# Nanobody substitutions against Q9XHZ8

Target, the protein with UniProt accession Q9XHZ8: MGDTKVETISRLAQWRIENFGPCSFKKSDPFKVGIWNWHLSIERNRYLSVRLFPELSRVSKEQPPVAKFVLRVSNVGPNRRFYISPVYEKLLRTTDDCVWHVDSSFHGRFTIDVEFLDLKICPVNGGEASPVWPTDATMQSISTQTTLKCLSRMLEESILTDVIIHTADGTLSAHKAILSASSTVFKSMFHHDLMEKESSTIHIDDMSRESCMALLSYLYGNITQEEFWKHRLALLGAANKYDITDLKAACEESLMEDINSSNVLERLQEAWLYQLEKLKKGCLMYLFDFGKIYDVREEISSFFRQADRELMLEMFQEVLSVWKPV

Starting nanobody (VHH), numbered sequentially rather than by an antibody scheme: EVQLLESGGGEVQPGGSLRLSCAASGFTFSSYAISWYRQAPGKQREWVSTITRGGSTNYAESVKGRFTISRDNAKNTLYLQMSSLRAEDTAVYYCAAFGFTGSTEFDYWGQGTLVTVKP

Predicted structure:
């Protein structure tokens, strides 16, 4: 067992130093990360100087590493102290390309860690460096975008649609599987029909063709921000009716963002209708802040004539909580 | 153990009314959408109505305006108020609960209650 061996796991390398006494220099055995063999070395002056470098070879000369990494030094024991380098991003050709000075003196037993955050092969011809490891985020992004394109095509081109939706002013074609996966109500409607290969018809008489298309665009993952804003209230109604919880929450958050005197009473009614506690509280706070209820004085009579009596009671209770005696 | 138990079925004249109940136990009733289905002799089981966790209701076209679904979460009970009954409403009526928690299409079914509308 030597104290020059570096242990590696994935992108982490650890060098355990057993005894660093009056000797002013140690160099680790080579350890492989990527296509290179690497060394760590330490030198004691007034500081501990830590170096990371590739072993000089034909590979490292022709294909030098570009590395993004962090170095750490810690003592061993229950009261561990750590020194952590900046995140370095460097082309590492020589022993002098990475020198980290630790503003402390270490003796005896301690460890040095290297964590490689990114590692690239630098081409000799000056092209772009190629990654040693594929990034999971990049592959996930490609896979996600491919899937969204497929879903968009399925909807736009009516590929193997199996349900016709009759809206208030037109029809749309869709897929029972997409609808059923997104809504317990649609899952319930199509239970038998999922086993049958026949087309079905459903009626959504409370939505226009355009607003129902916005709902489908949401479910197929291709709704635009403009389309969402235009149809927020219709989408809220649909999300409540078909138990699409994430859409219902998204509509609520959006409607809270732009509460004003021209829309507050309508939004309070919608919040009551769909049991949206956050939106209801937001509307009540707006109305009872600094006399803003006066700004809706012309509409308030009509609102109270149409409002549920329990909503009116709750509004009165909120007035009482705001006007507590001092 | 999960249990759904329908009751309230029986014989009724055309144009009459009947109220079905479905008592639920063994699961968190308030966390599920609950549905009524029916199956006439020799026919496929068909969806009748669904009530969501939040109380929103949906109906098959054949019963819209005549049937009303409701739930009482405090009593863990689902109801179906049927009015203006017709001969074609004769069927065994089932309640079912479902969610997104498993790979099955429906999580739980009741045993059914027979409704007969005599000509």
């Amino acid at each position: 067992m030597g104290d020059t061996k570096v242990e590696t796991i994935s992108r982490l390398a650890q060098w355990r130093i057993e005894n660093f006494g009056p000797c002013s220099f140690k160099k680790s055995d080579p350890f492989k990360v990527g296509i290179w063999n690497w060394h760590l070395s330490i030198e004691r002056n007034r500081y501990l100087s830590v170096r990371l470098f590739p072993e000089l070879s034909r590979v490292s000369k022709e294909q030098p590493p570009v590395a993004k990494f962090v170095l750490r030094v810690s003592n061993v024991g229950p009261n561990r102290r750590f020194y952590i380098s900046p995140v370095y991003e460097k082309l590492l050709r020589t022993t002098d390309d990475c020198v980290w000075h630790v503003d402390s003196s270490f003796h005896g037993r301690f460890t040095i860690d290297v964590e490689f955050l990114d590692l690239k092969i630098c081409p000799v011809n000056g092209g772009e460096a190629s990654p040693v490891w594929p990034t999971d985020a990049t592959m996930q992004s490609i896979s996600t975008q491919t899937t969204l394109k497929c879903l968009s095509r399925m909807l736009e081109e009516s590929i193997l649609t199996d349900v016709i939706i009759h809206t208030a002013d037109g029809t749309l074609s869709a897929h029972k599987a997409i609808l059923s996966a997104s809504s317990t109500v649609f899952k319930s409607m199509f239970h038998h029909d999922l086993m049958e290969k026949e087309s079905s018809t459903i009626h959504i008489d409370d939505m226009s063709r355009e607003s129902c298309m916005a709902l489908l665009s949401y479910l197929y993952g291709n709704i635009t921000q403009e389309e969402f804003w235009k149809h927020r209230l219709a989408l809220l109604g649909a999300a409540n009716k078909y138990d699409i919880t994430d859409l219902k929450a998204a509509c609520e958050e959006s409607l809270m963002e732009d509460i004003n005197s021209s829309n507050v009473l309508e939004r309070l009614q919608e919040a009551w209708l769909y049991q949206l506690e956050k939106l209801k509280k937001g509307c009540l706070m707006y109305l009872f802040d600094f006399g803003k209820i006066y700004d809706v004085r012309e509409e308030i009579s009509s609102f109270f004539r149409q409002a549920d009596r329990e909503l009116m009671l709750e509004m009165f209770q909120e007035v009482l909580s705001v006007w507590k005696p001092v | 153990e999960v249990q759904l138990l329908e009751s309230g079925g029986g014989e009724v004249q055309p144009g009459g009314s009947l109220r079905l109940s479905c008592a639920a136990s063994g699961f968190t009733f308030s966390s599920y959408a609950i549905s009524w289905y029916r199956q006439a002799p020799g026919k496929q089981r068909e969806w009748v109505s669904t009530i969501t966790r939040g109380g929103s209701t949906n109906y098959a076209e054949s019963v819209k305006g005549r049937f009303t679904i409701s739930r009482d979460n405090a009593k863990n009970t689902l109801y179906l108020q049927m009015s203006s009954l017709r001969a074609e409403d004769t069927a065994v009526y089932y309640c079912a609960a479902f969610g997104f928690t498993g790979s099955t299409e429906f999580d739980y079914w009741g045993q059914g209650t027979l409704v007969t509308v005599k000509p």

All structures and binding effects here, however plausible, are predictions rather than measurements.

## A33I and F98V

In the starting design, the initial reference, CDR1 Ala33 grazes target Thr184, and CDR3 Phe98 grazes target Thr184, Lys187 and Ser188. With A33I and F98V in place, predicted binding is weaker than for the reference. The candidate has no reliable pose, so contacts cannot explain the loss. Neither substitution is kept.

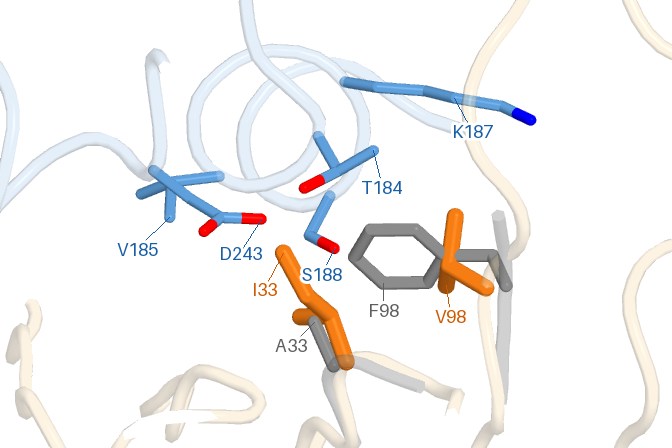
A33I and F98V (old side chains gray, new orange) beside target Thr184, Lys187 and Ser188 (blue). Each close-up shows one of several predicted models, with close polar atoms joined by dashes; some don't hold up in repeat predictions, and the text doesn't count them.

## K64Q

Framework Lys64 has no consistent contact with the target. K64Q is expected to leave binding about as is. Gln64 finds no partner either, and contacts elsewhere shift without apparent net benefit. Lys64 stays.

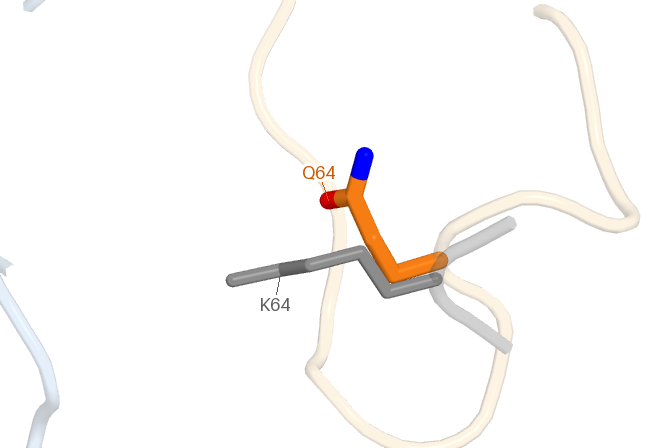
K64Q, with no target residue close enough to draw.

## G54T, F100W and T101S

CDR2 Gly54 brushes target Gln275. In CDR3, Phe100 rests on target Thr184, while Thr101 has no lasting partner. With these substitutions, the modelled binder appears to bind about as tightly.

Thr54 hydrogen-bonds to target Asn240 and, through its backbone, Gln275. The larger Trp100 covers target Ser180, Ala181, Thr184 and Lys187. Framework Trp47 loses its packing against target Ser188, which may offset these gains. The reference stands.

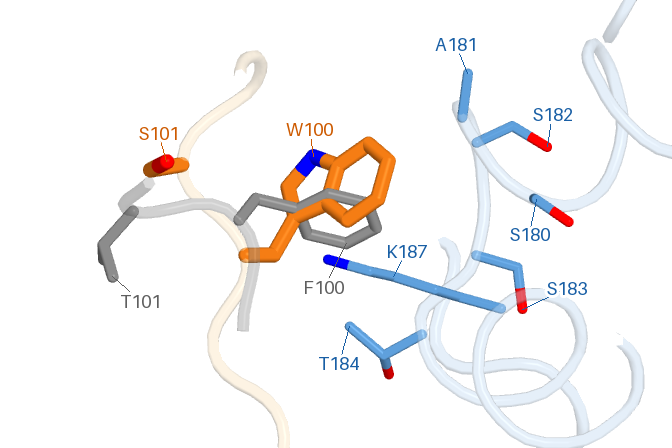
F100W and T101S beside target Ser180 to Thr184 and Lys187.

## G54T and F98I

Binder Gly54 lightly touches target Gln275, and binder Phe98 skims target Thr184, Lys187 and Ser188. With G54T and F98I, the binder likely ranks far below the reference in predicted binding. No dependable pose emerges. Thr54 is tolerated in the previous candidate, which casts suspicion on Ile98 in this setting without isolating it. Both are dropped.

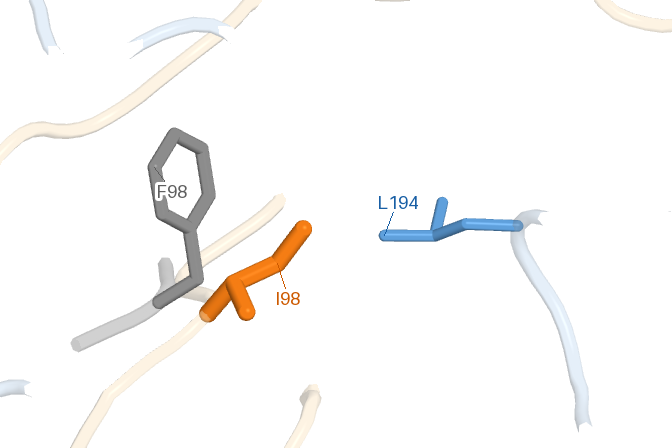
F98I with target Leu194, the old binder laid onto the new pose.

## A33V and E61A

Binder Ala33 only just reaches target Thr184. Framework Glu61 lies against target His203, close to the like charge of target Asp205. With A33V and E61A in place, computed binding is slightly stronger, and this candidate becomes the reference.

Val33 packs against target Thr184, Ala61 grazes target His203, and binder Asp107 gains a salt bridge to target Lys187. Better filling at 33 or relief of repulsion at 61 could account for the gain.

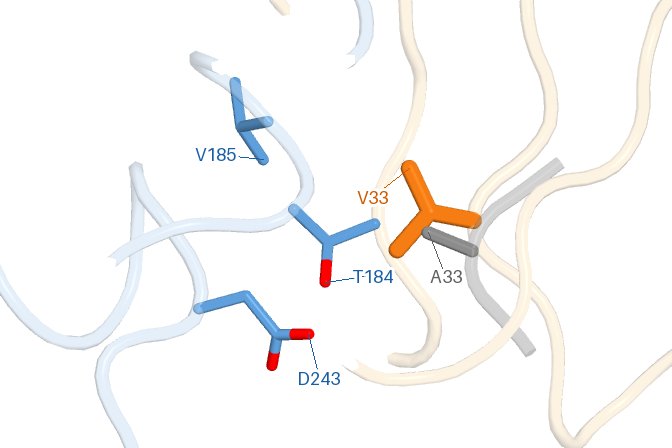
A33V beside target Thr184, Val185 and Asp243.

## G54T, F100W and T104Y

In the new reference, Gly54 and CDR3 Thr104 make no persistent contact, and Phe100 brushes target Thr184 and Asp243. These substitutions are expected to weaken binding greatly. The candidate cannot be placed with confidence. The added aromatic bulk might disturb CDR3, but no contacts are available to support that idea. The reference is unchanged.

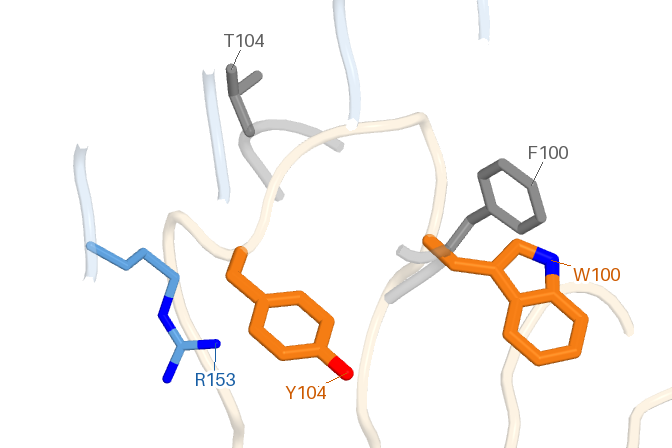
F100W and T104Y with target Arg153, the old binder laid onto the new pose.

## F98I and F100W

Binder Phe98 now sits against target Ser188 and His191, while binder Phe100 skims target Thr184 and Asp243. With F98I and F100W, the binder appears to bind just as tightly in the prediction.

Ile98 meets target Lys187, and Trp100 covers target Ser182, Ser183 and Thr184. CDR2 Thr50, however, loses its hold on target Val185 and Ser188, so gains and losses may cancel. The pair is not adopted.

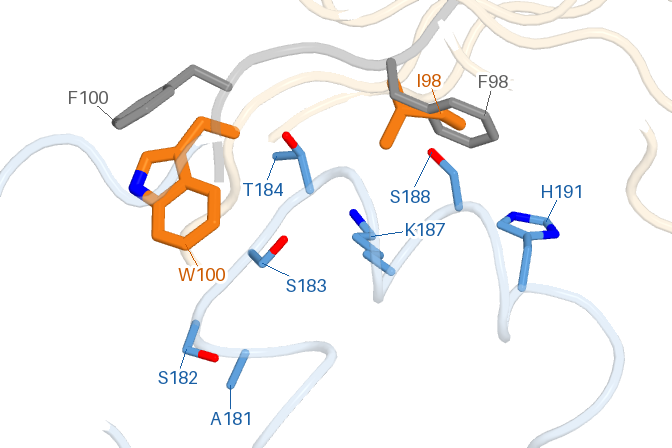
F98I and F100W beside target Ala181 to Thr184, Lys187, Ser188 and His191.

## A61D

Framework Ala61 makes glancing contact with target His203. With A61D, the binder likely ranks alongside the reference in computed binding. Asp61 hydrogen-bonds to that histidine, but a bond that competes with water may be worth little. The result also suggests that negative charge is not in itself harmful here. Ala61 stays.

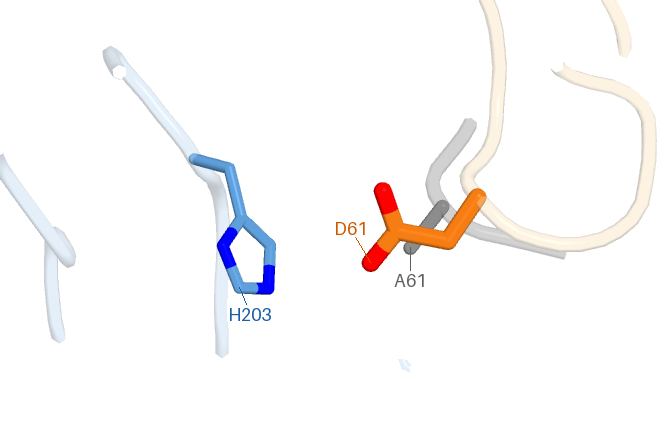
A61D beside target His203.

## F98Q and T101I

Binder Phe98 packs against target Ser188 and His191. Binder Thr101 rests on target Ala181 and hydrogen-bonds to target Thr184 through both backbone and side chain. With F98Q and T101I in place, predicted binding is far weaker.

There is no trustworthy pose. Isoleucine lacks threonine's hydroxyl and glutamine lacks phenylalanine's nonpolar ring, so either loss could matter. Both are discarded.

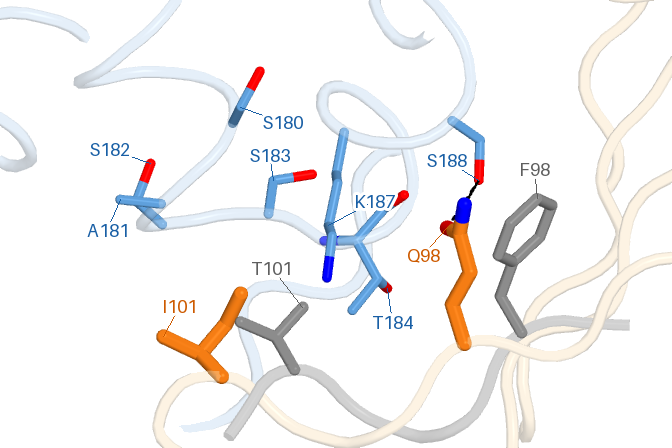
F98Q and T101I beside target Ser180 to Thr184, Lys187 and Ser188.

## G54T, F98I and F100W

In the reference, Gly54 has no regular partner, Phe98 lies on target Ser188 and His191, and Phe100 grazes target Thr184 and Asp243. Together, the substitutions are expected to improve binding, and all are carried forward.

Thr54 hydrogen-bonds to target Asn240 and packs against Gln275. Binder Ile98 contacts target Lys187 and His191, and binder Trp100 spans target Ala181 to Thr184 plus Lys187. The salt bridge from binder Asp107 is lost.

Only G54T separates this candidate from the neutral F98I and F100W pair, so Thr54 makes the difference here, plausibly by anchoring CDR2 with its hydroxyl and methyl groups. The benefit seems to depend on context, since the earlier candidates containing it are neutral or much worse.

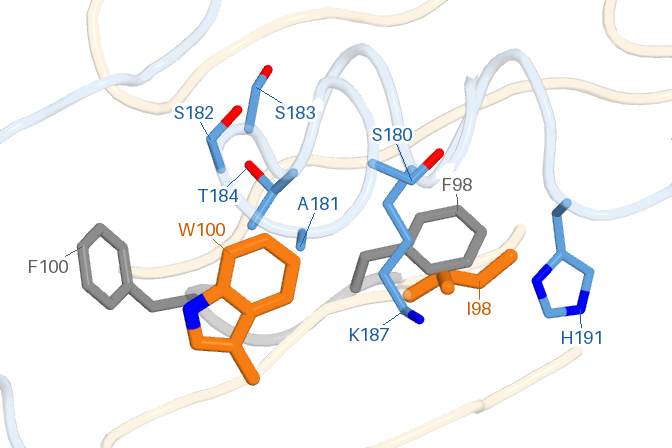
F98I and F100W with target Ser180 to Thr184, Lys187 and His191, the old binder laid onto the new pose.

## K64Q and F106Y

Framework Lys64 now forms a salt bridge with target Asp205, while CDR3 Phe106 has no stable contact. With K64Q and F106Y, the modelled binder appears to bind more tightly, and it becomes the reference.

Neither new residue engages the target consistently, and the salt bridge is gone, so the contacts do not explain the gain. K64Q alone is neutral in the starting design, but that different background leaves the credit unresolved.

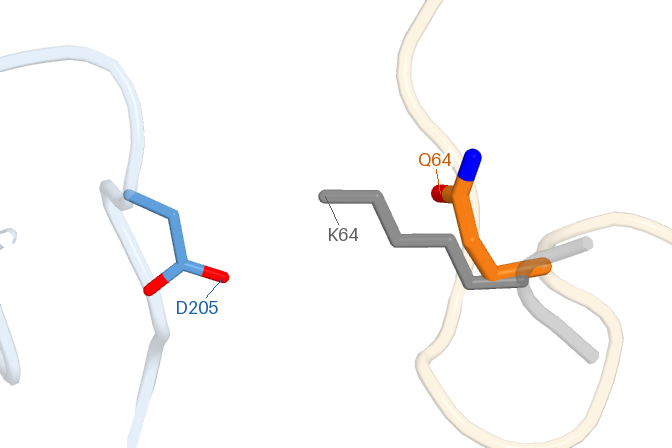
K64Q beside target Asp205.

## T54H, G99Y and E105D

Binder Thr54 engages target Asn240 and Gln275. In CDR3, Gly99 skims target Thr184 and Lys187, and Glu105 just reaches the same lysine. With these substitutions, the binder likely ranks far below the reference in predicted binding.

No reliable pose is found. Histidine may forfeit threonine's hydrogen bond, or tyrosine may not fit where glycine lies near the target helix. None is kept.

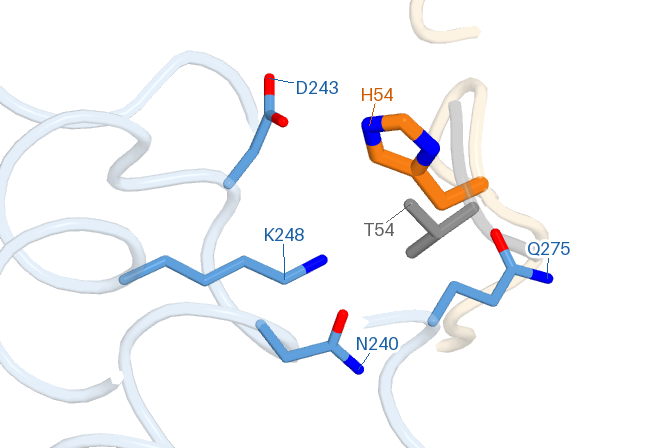
T54H beside target Asn240, Asp243, Lys248 and Gln275.

## V33K, S35K and I98D

In CDR1, Val33 packs against target Thr184 and Asp243, and Ser35 hydrogen-bonds to target Ser188. Binder Ile98 lies on target Lys187 and His191. With these substitutions in place, computed binding is far weaker.

The pose is uncertain. Although target Asp243 and Lys187 offer opposite charges, burying charged groups in this closely packed area probably costs more than pairing could repay. The reference stands.

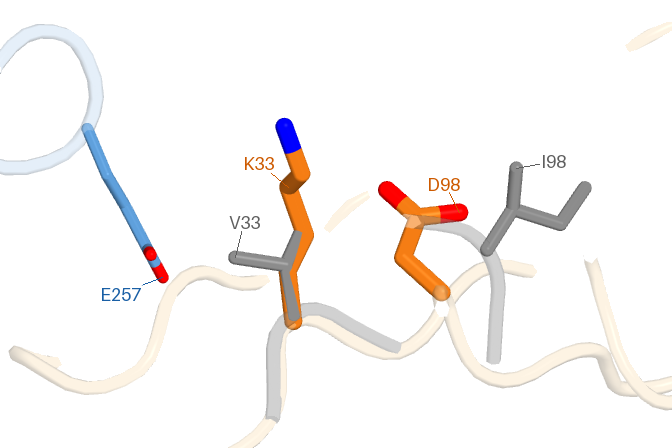
V33K and I98D with target Glu257, the old binder laid onto the new pose.

## T101S, S103G and T104Y

CDR3 Thr101, Ser103 and Thr104 make no sustained target contact in this reference. The substitutions are expected to leave binding essentially as is. The new residues also lack partners, which probably explains the tolerance and suggests that Tyr104 is not harmful in every setting. They are not adopted.

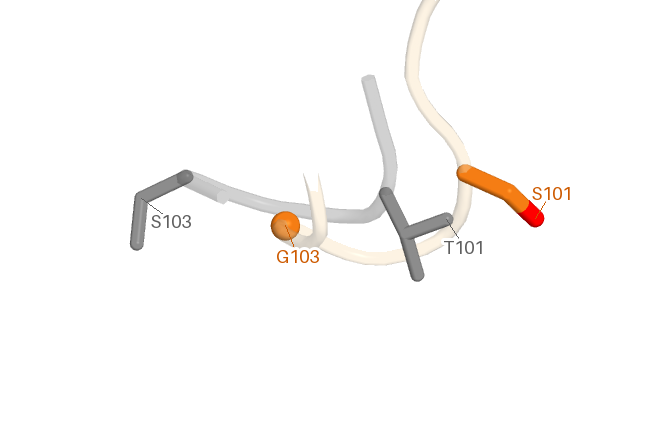
T101S and S103G, with no target residue close enough to draw.

## The resulting design

The best design carries A33V, G54T, E61A, K64Q, F98I, F100W and F106Y. It is predicted to bind far better than the start, with moderate confidence in the modelled interface.

Final sequence: EVQLLESGGGEVQPGGSLRLSCAASGFTFSSYVISWYRQAPGKQREWVSTITRTGSTNYAASVQGRFTISRDNAKNTLYLQMSSLRAEDTAVYYCAAIGWTGSTEYDYWGQGTLVTVKP

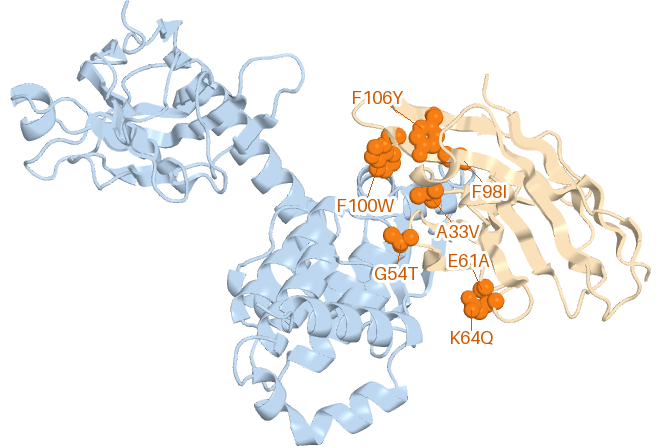
The final complex, with the target pale blue, the binder pale orange and side chains that differ from the start as orange spheres.

## What the predictions favor

The predictions favor a binder that covers the target from Ala181 to His192. Compact nonpolar side chains at binder positions 33 and 98 and a broad aromatic ring at 100 suit this largely helical surface in combination. Binder Ser35 and Tyr37 hydrogen-bond to target Ser188, while framework Arg45, Trp47 and Trp109 extend the packing.

CDR2 holds a neighboring polar patch. The small hydroxyl-bearing Thr54 and Ser56 bond to target Asn240, binder Asn58 bonds to the backbone of target Lys241, and binder Arg53 pairs with target Asp243.

The predictions disfavor charging binder positions 33, 35 and 98 together, enlarging 54 and 99 alongside E105D, and making 98 polar while removing an engaged hydroxyl at 101. They favor judging substitutions in combination, since extra contacts alone do not ensure a gain and the same substitution can accompany opposite outcomes in different backgrounds.